Side-chain swaps in a minibinder against an Alteromonadaceae orphan protein

The surface covered by the binder was a helical face of an orphan protein from Alteromonadaceae. It was rich in glutamate and aspartate, with tyrosine, leucine and isoleucine side chains among the acids.

Target sequence: MKYTILVASLLFAMSTAAEDRPVADADLVQEYKTYCMEIAEDEGTGKLSMDEFLLSCINDELESEGYQPITSVPK

Starting binder, 72 residues: QQDDQLSPAQRAAARERGKKVAKRVKDMLANGVSPETILRIVAEVAKSMPPRAARMLERHAIRLIQRHAAQQ

Folding the sequences together gives this model.
Amino acid sequence: MKYTILVASLLFAMSTAAEDRPVADADLVQEYKTYCMEIAEDEGTGKLSMDEFLLSCINDELESEGYQPITSVPK
Amino acid sequence: QQDDQLSPAQRAAARERGKKVAKRVKDMLANGVSPETILRIVAEVAKSMPPRAARMLERHAIRLIQRHAAQQ
């Protein structure tokens, strides 16, 4: 409980306006895709399809680093 | 941001280190180690990692802690 509140507060502090954010290079998106695919392989995707999980996972990483989110997972 | 200067091999090596640390986080959670202790350990390891990889690791550790807490 205490640690959940701390984690949530950290996430709020990192919010930025999407329209002002830079677009990530294709190489960076691919690196996040590889990372997220390894997470899915090790931990599963839960109720999500692979594409849904990857989009969500990649966008979590992009947004935390200040980049615009993507709308589809690159091949 | 500073990770933009790294080679692909260097980024892959940092990712593999982060994967090993994440596995240890899962073990620590399973053994009842407190989230405070886990995050302190992860933060210490992150100091020796490239900045972007360090942030990815810390974010992954937070997700693991949150998932574990939801199962309690």
């Amino acid at each position: 409980m205490k640690y959940t509140i701390l984690v949530a507060s950290l996430l709020f502090a990192m919010s930025t306006a999407a329209e002002d954010r830079p677009v990530a290079d294709a190489d960076l998106v691919q690196e996040y895709k590889t990372y997220c695919m390894e997470i899915a392989e090790d931990e599963g995707t839960g109720k999500l399809s692979m594409d849904e999980f990857l989009l969500s996972c990649i966008n979590d990483e992009l947004e935390s680093e200040g980049y615009q989110p993507i709308t589809s997972v690159p091949k | 941001q500073q990770d933009d200067q790294l080679s692909p091999a260097q980024r892959a090596a940092a990712r593999e280190r982060g994967k090993k640390v994440a596995k240890r986080v899962k073990d620590m959670l399973a053994n009842g180690v407190s989230p405070e202790t886990i995050l302190r350990i992860v933060a210490e390891v992150a100091k020796s990692m490239p900045p972007r990889a360090a942030r990815m690791l810390e974010r992954h550790a937070i997700r693991l802690i949150q998932r574990h807490a939801a199962q309690q």

Nothing was measured experimentally; all structures and binding effects were computational predictions. The binder met the target through helices 1 and 3. Each mutant was made from the current lead, initially the starting design, and compared with it.

The first mutant, Arg11Lys + Arg15Glu, altered helix 1 arginines that both formed salt bridges with target Glu31. The predicted hold on the target was neither tighter nor looser, and the lead stood. Lys11 kept its bridge, while Glu15 made no lasting contact. New bridges from binder Lys19 and Arg52 to target Glu38 and Glu31, respectively, may have compensated.

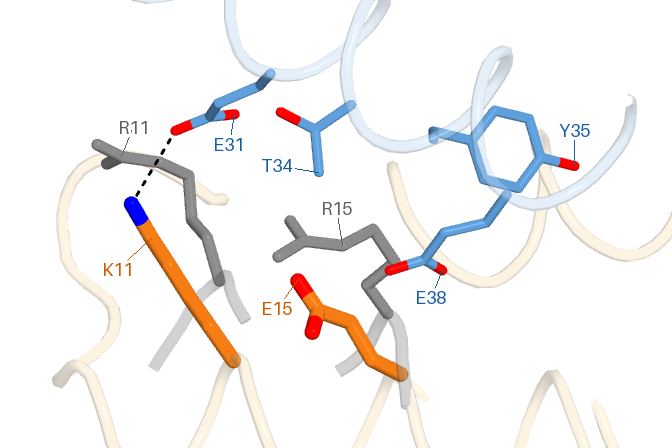
Arg11Lys + Arg15Glu near target Glu31, Thr34, Tyr35 and Glu38, with old side chains gray, new ones orange and target residues blue. Throughout, dashed lines are the polar contacts of just the one model drawn; some don't hold up in repeat predictions, and the text doesn't count them.

Arg55Leu + Leu64Tyr changed helix 3, where Arg55 formed a salt bridge with target Glu65 and Leu64 grazed target Glu43. The mutant was classified computationally as affinity-reducing. It could not be placed reliably on the target. Losing the charge pair was a plausible cost, but either swap could have been responsible.

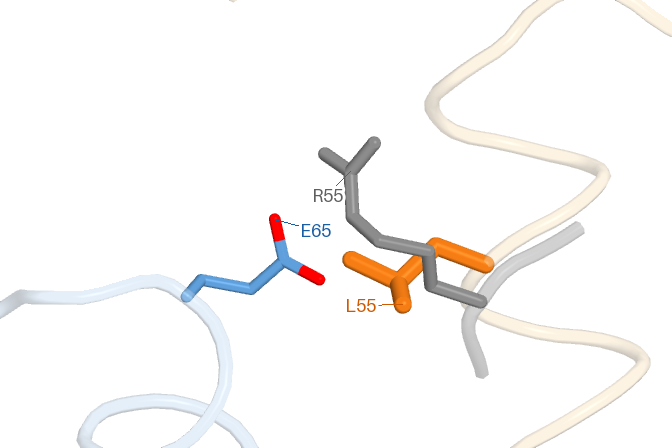
Arg55Leu, laid onto the earlier design's pose, beside target Glu65.

Arg52His replaced a helix 3 arginine that rested against target Leu28 and Tyr32. Versus the current lead, this variant was predicted to be the weaker binder. Its bound arrangement was uncertain, though the shorter histidine may have been unable to span that patch.

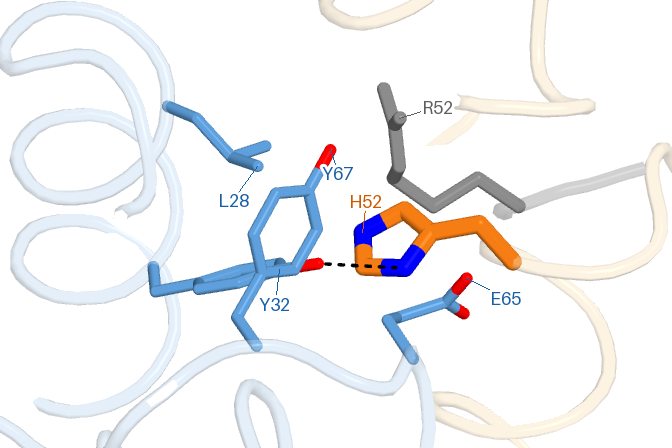
Arg52His with target Leu28, Tyr32, Glu65 and Tyr67.

Leu64Ser put a small polar residue in place of the helix 3 leucine that skimmed target Glu43. The computed hold was looser, and no dependable complex emerged. So slight a contact hardly explained the loss; leucine may instead have supported the binder's own fold.

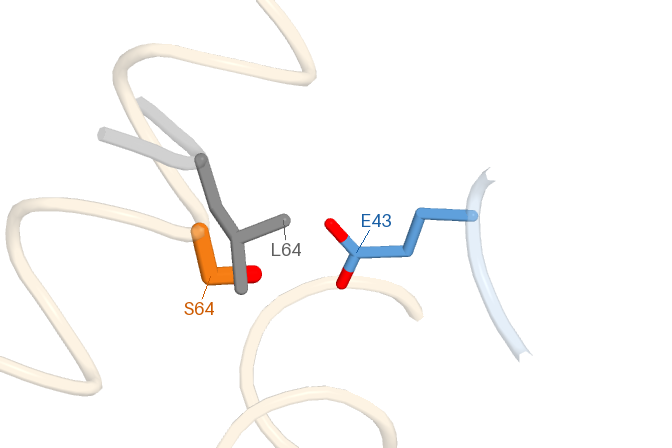
Leu64Ser, laid onto the earlier design's pose, near target Glu43.

Arg59Lys shortened a helix 3 residue that lay against target Glu61 and Ser64 and paired with the glutamate. The prediction classed this mutant as affinity-reducing. Its contacts could not be assigned with confidence. Since the charge was conserved, arginine's reach or its broad guanidinium group probably mattered.

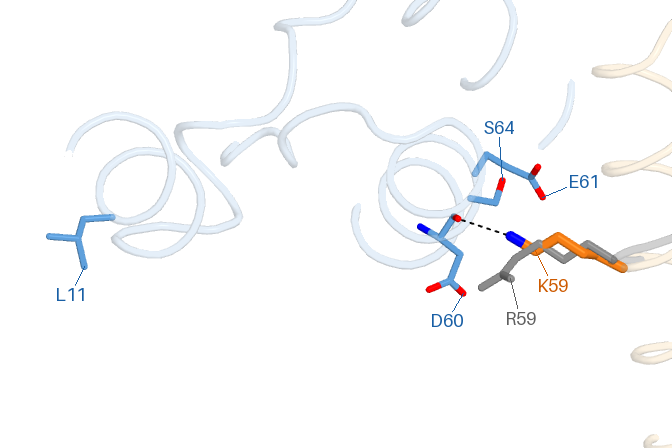
Arg59Lys with target Asp60, Glu61 and Ser64.

Arg15Lys made the same exchange on helix 1, at a salt bridge to target Glu31. The variant was expected to bind about as well as the current lead, which was retained. Lys15 and binder Lys19 now paired with target Glu38. Binder Arg67 traded its bridge to target Glu43 for a hydrogen bond to the target's Gly44 backbone, and binder Arg52 left target Leu28. These shifts apparently balanced out.

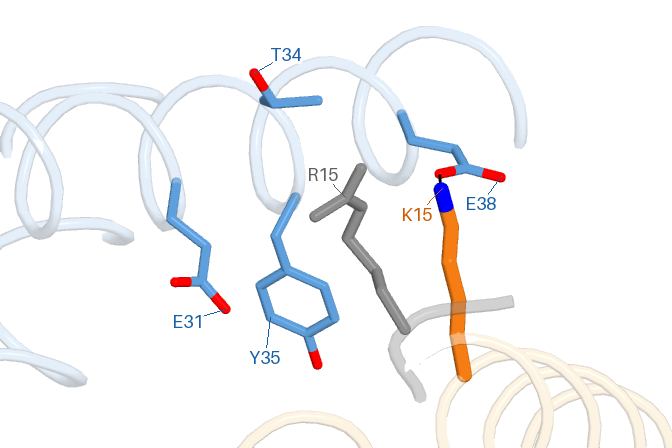
Arg15Lys with target Glu31, Thr34, Tyr35 and Glu38.

Lys26Arg changed a helix 1 lysine that leaned on target Glu43 and formed a salt bridge with it. The predicted hold was far tighter, and this mutant became the current lead. Arg26 made the same kinds of contact, while binder Arg52 lost its packing against target Tyr32, so the contacts alone did not explain the gain. Guanidinium may have met the carboxylate with better geometry.

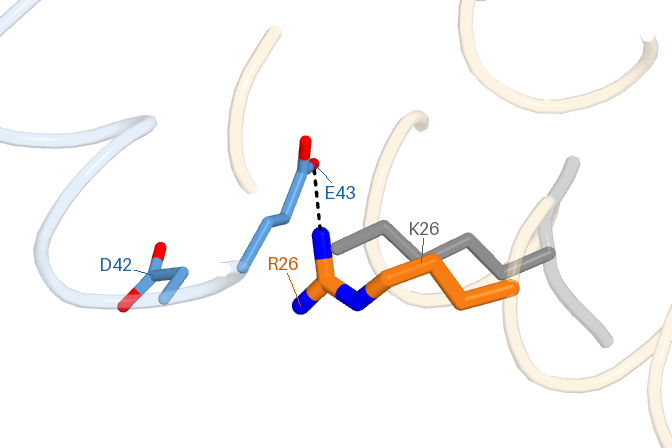
Lys26Arg beside target Asp42 and Glu43.

Arg26Met then exchanged that partner of target Glu43 for an uncharged chain. It was classified computationally as strongly affinity-reducing. Met26 scarcely reached the glutamate, and binder Arg15 came away from target Tyr35. Taken together, the variants suggested that position 26 needed a positive charge, best supplied by arginine.

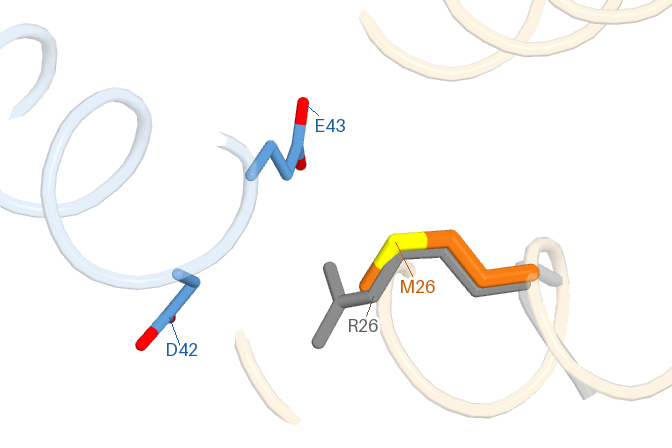
Arg26Met beside target Asp42 and Glu43.

Arg63Lys replaced a helix 3 arginine that hydrogen-bonded to target Tyr35 and bridged to target Glu61. Versus the current lead, the variant was predicted to be the stronger binder, and it was carried forward. Lys63 gave up the tyrosine but lay against target Asp60, pairing with both that acid and Glu61. Binder Arg15 gained a bridge to target Glu38 as binder Arg11 lost its bridge to target Glu31. Lysine's length perhaps suited the neighboring acids better.

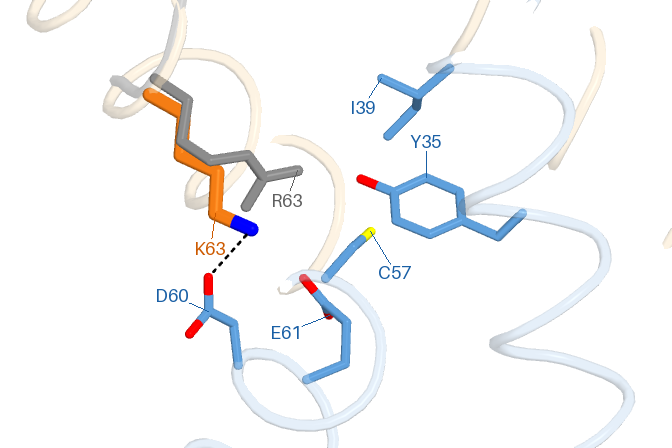
Arg63Lys with target Tyr35, Ile39, Cys57, Asp60 and Glu61.

Lys19Met + Arg52Tyr involved both helices. Lys19, on helix 1, brushed target Glu38 and Asp42, while Arg52 by now paired with target Glu31. The modelled hold was looser. Met19 nestled against target Tyr35, Glu38, Ile39 and Asp42, and Tyr52 touched target Glu65 and hydrogen-bonded to target Tyr32. Target Tyr35 exchanged a hydrogen bond with the binder's Met56 backbone for one with binder His60. The added packing may not have repaid the loss of positive charge, though neither swap was tested alone.

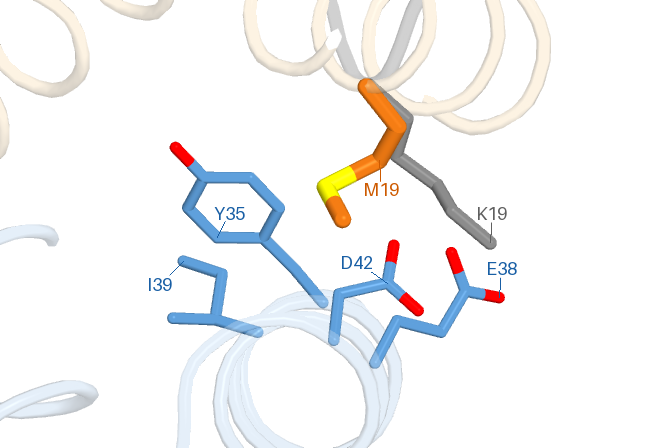
Lys19Met, with the old binder laid onto the new pose, among target Tyr35, Glu38, Ile39 and Asp42.

Arg55His altered the helix 3 residue bridged to target Glu65. The computed classification was strongly affinity-reducing. His55 made only glancing contact with the glutamate, although binder Arg52 regained its packing against target Tyr32. Short and mostly neutral, histidine probably could not sustain the charge pair, a reading consistent with the earlier mutant containing Leu55.

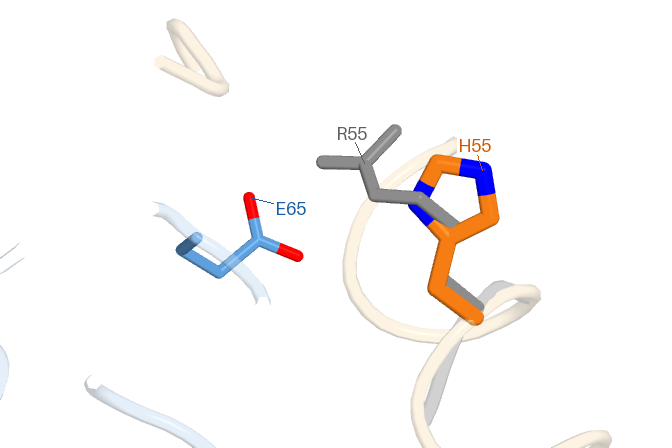
Arg55His beside target Glu65.

Ala22Leu enlarged a helix 1 residue in marginal contact with target Glu43. Against the current lead, this variant was predicted to be much the weaker binder. No trustworthy placement was obtained. Leucine may have crowded the place where binder Arg26 and His60 met that glutamate.

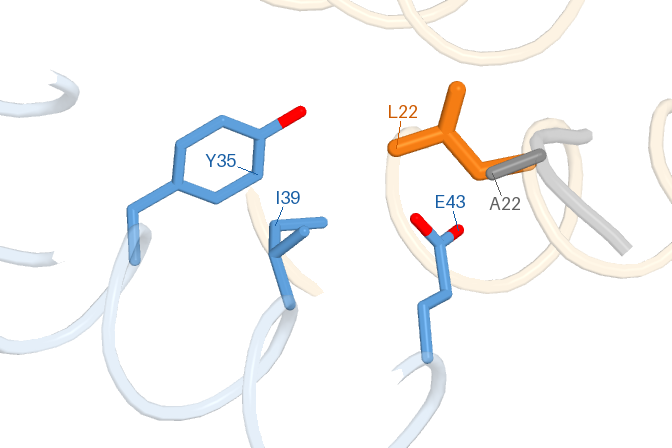
Ala22Leu with target Tyr35, Ile39 and Glu43.

His60Arg replaced a helix 3 histidine that sat against target Ile39 and hydrogen-bonded to target Glu43. The predicted hold was neither tighter nor looser, so histidine stayed. Arg60 kept the packing and bridged to target Asp42 and Glu43, but binder Arg67 exchanged its bridge to the latter for a backbone hydrogen bond. The arginines may simply have competed for the same acid.

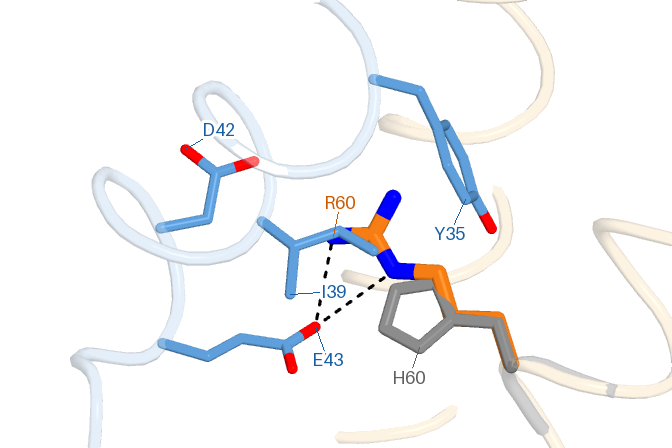
His60Arg with target Tyr35, Ile39, Asp42 and Glu43.

Lys19Tyr put an aromatic ring where lysine had lightly touched target Glu38 and Asp42. The prediction classed it as strongly affinity-reducing, and its position on the target was unresolved. A rigid, neutral ring was probably a poor match for these carboxylates.

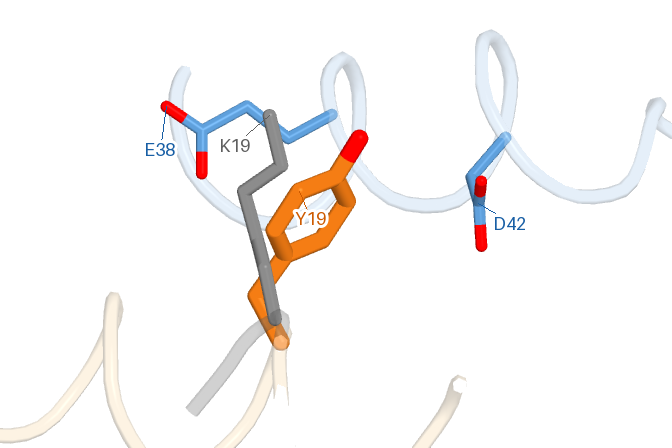
Lys19Tyr beside target Glu38 and Asp42.

Gln5Asn shortened a binder loop residue with no persistent target contact. The variant was expected to be about as good a binder as the current lead and was not adopted. Asn5 also stayed clear of the target, which likely explained the indifference.

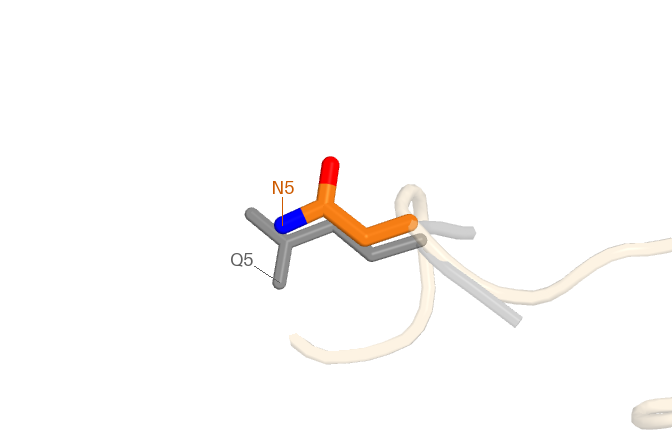
Gln5Asn, with no target residue near enough to be drawn.

Lys19Arg + Ala53Tyr changed the lysine at the fringe of target Glu38 and Asp42, together with a helix 3 alanine that had no regular partner. The computed hold was tighter, and the mutant became the current lead. Arg19 lay along target Glu38 and Asp42 and formed salt bridges with target Glu41 and Asp42. Tyr53 packed against target Glu31 and hydrogen-bonded to it, while binder Arg11 recovered its bridge to that acid. Either swap, or both, could have helped by reaching underused carboxylates.

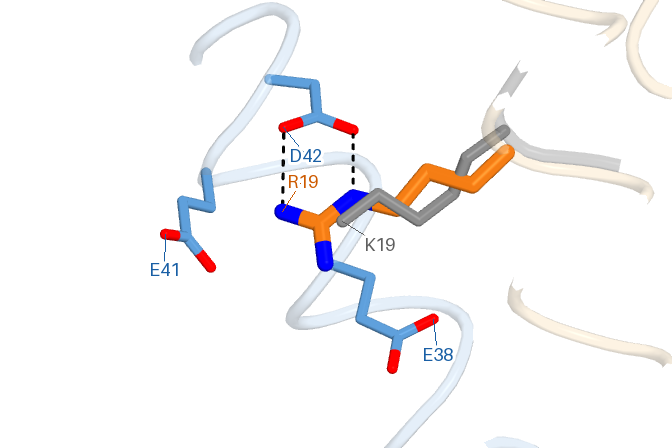
Lys19Arg with target Glu38, Glu41 and Asp42.

The best design overall carried Lys19Arg + Lys26Arg + Ala53Tyr + Arg63Lys. It was predicted to bind far better than the start, with a confidently modelled interface.

Final binder: QQDDQLSPAQRAAARERGRKVAKRVRDMLANGVSPETILRIVAEVAKSMPPRYARMLERHAIKLIQRHAAQQ

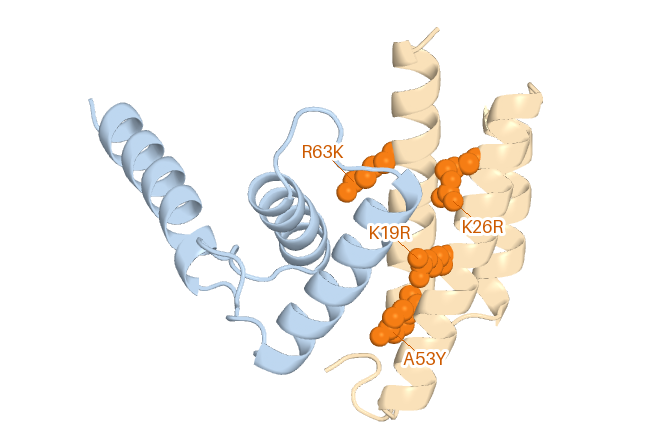
The final complex, with the target pale blue, the binder pale orange and side chains that differ from the start as orange spheres.

The predictions favored a binder that met this acidic face with positive side chains of the appropriate length. Single swaps supported arginine at binder position 26, facing target Glu43, at 55 and 59, facing target Glu65 and Glu61, and at 52, over target Leu28 and Tyr32. Lysine was preferred at 63, beside target Asp60. Binder Arg19 and Tyr53 were favored as a pair. Binder Met56, against target Tyr32 and Tyr35, and binder Arg67, bridged to target Glu43, also belonged to the interface but were never varied. Binder positions 5, 11, 15 and 60 tolerated the swaps tried.

The predictions also favored keeping a small residue at binder position 22 and leucine at 64. They argued against trading the positive side chains at 19, 26, 52 and 55 for neutral ones, even where the replacement offered more packing.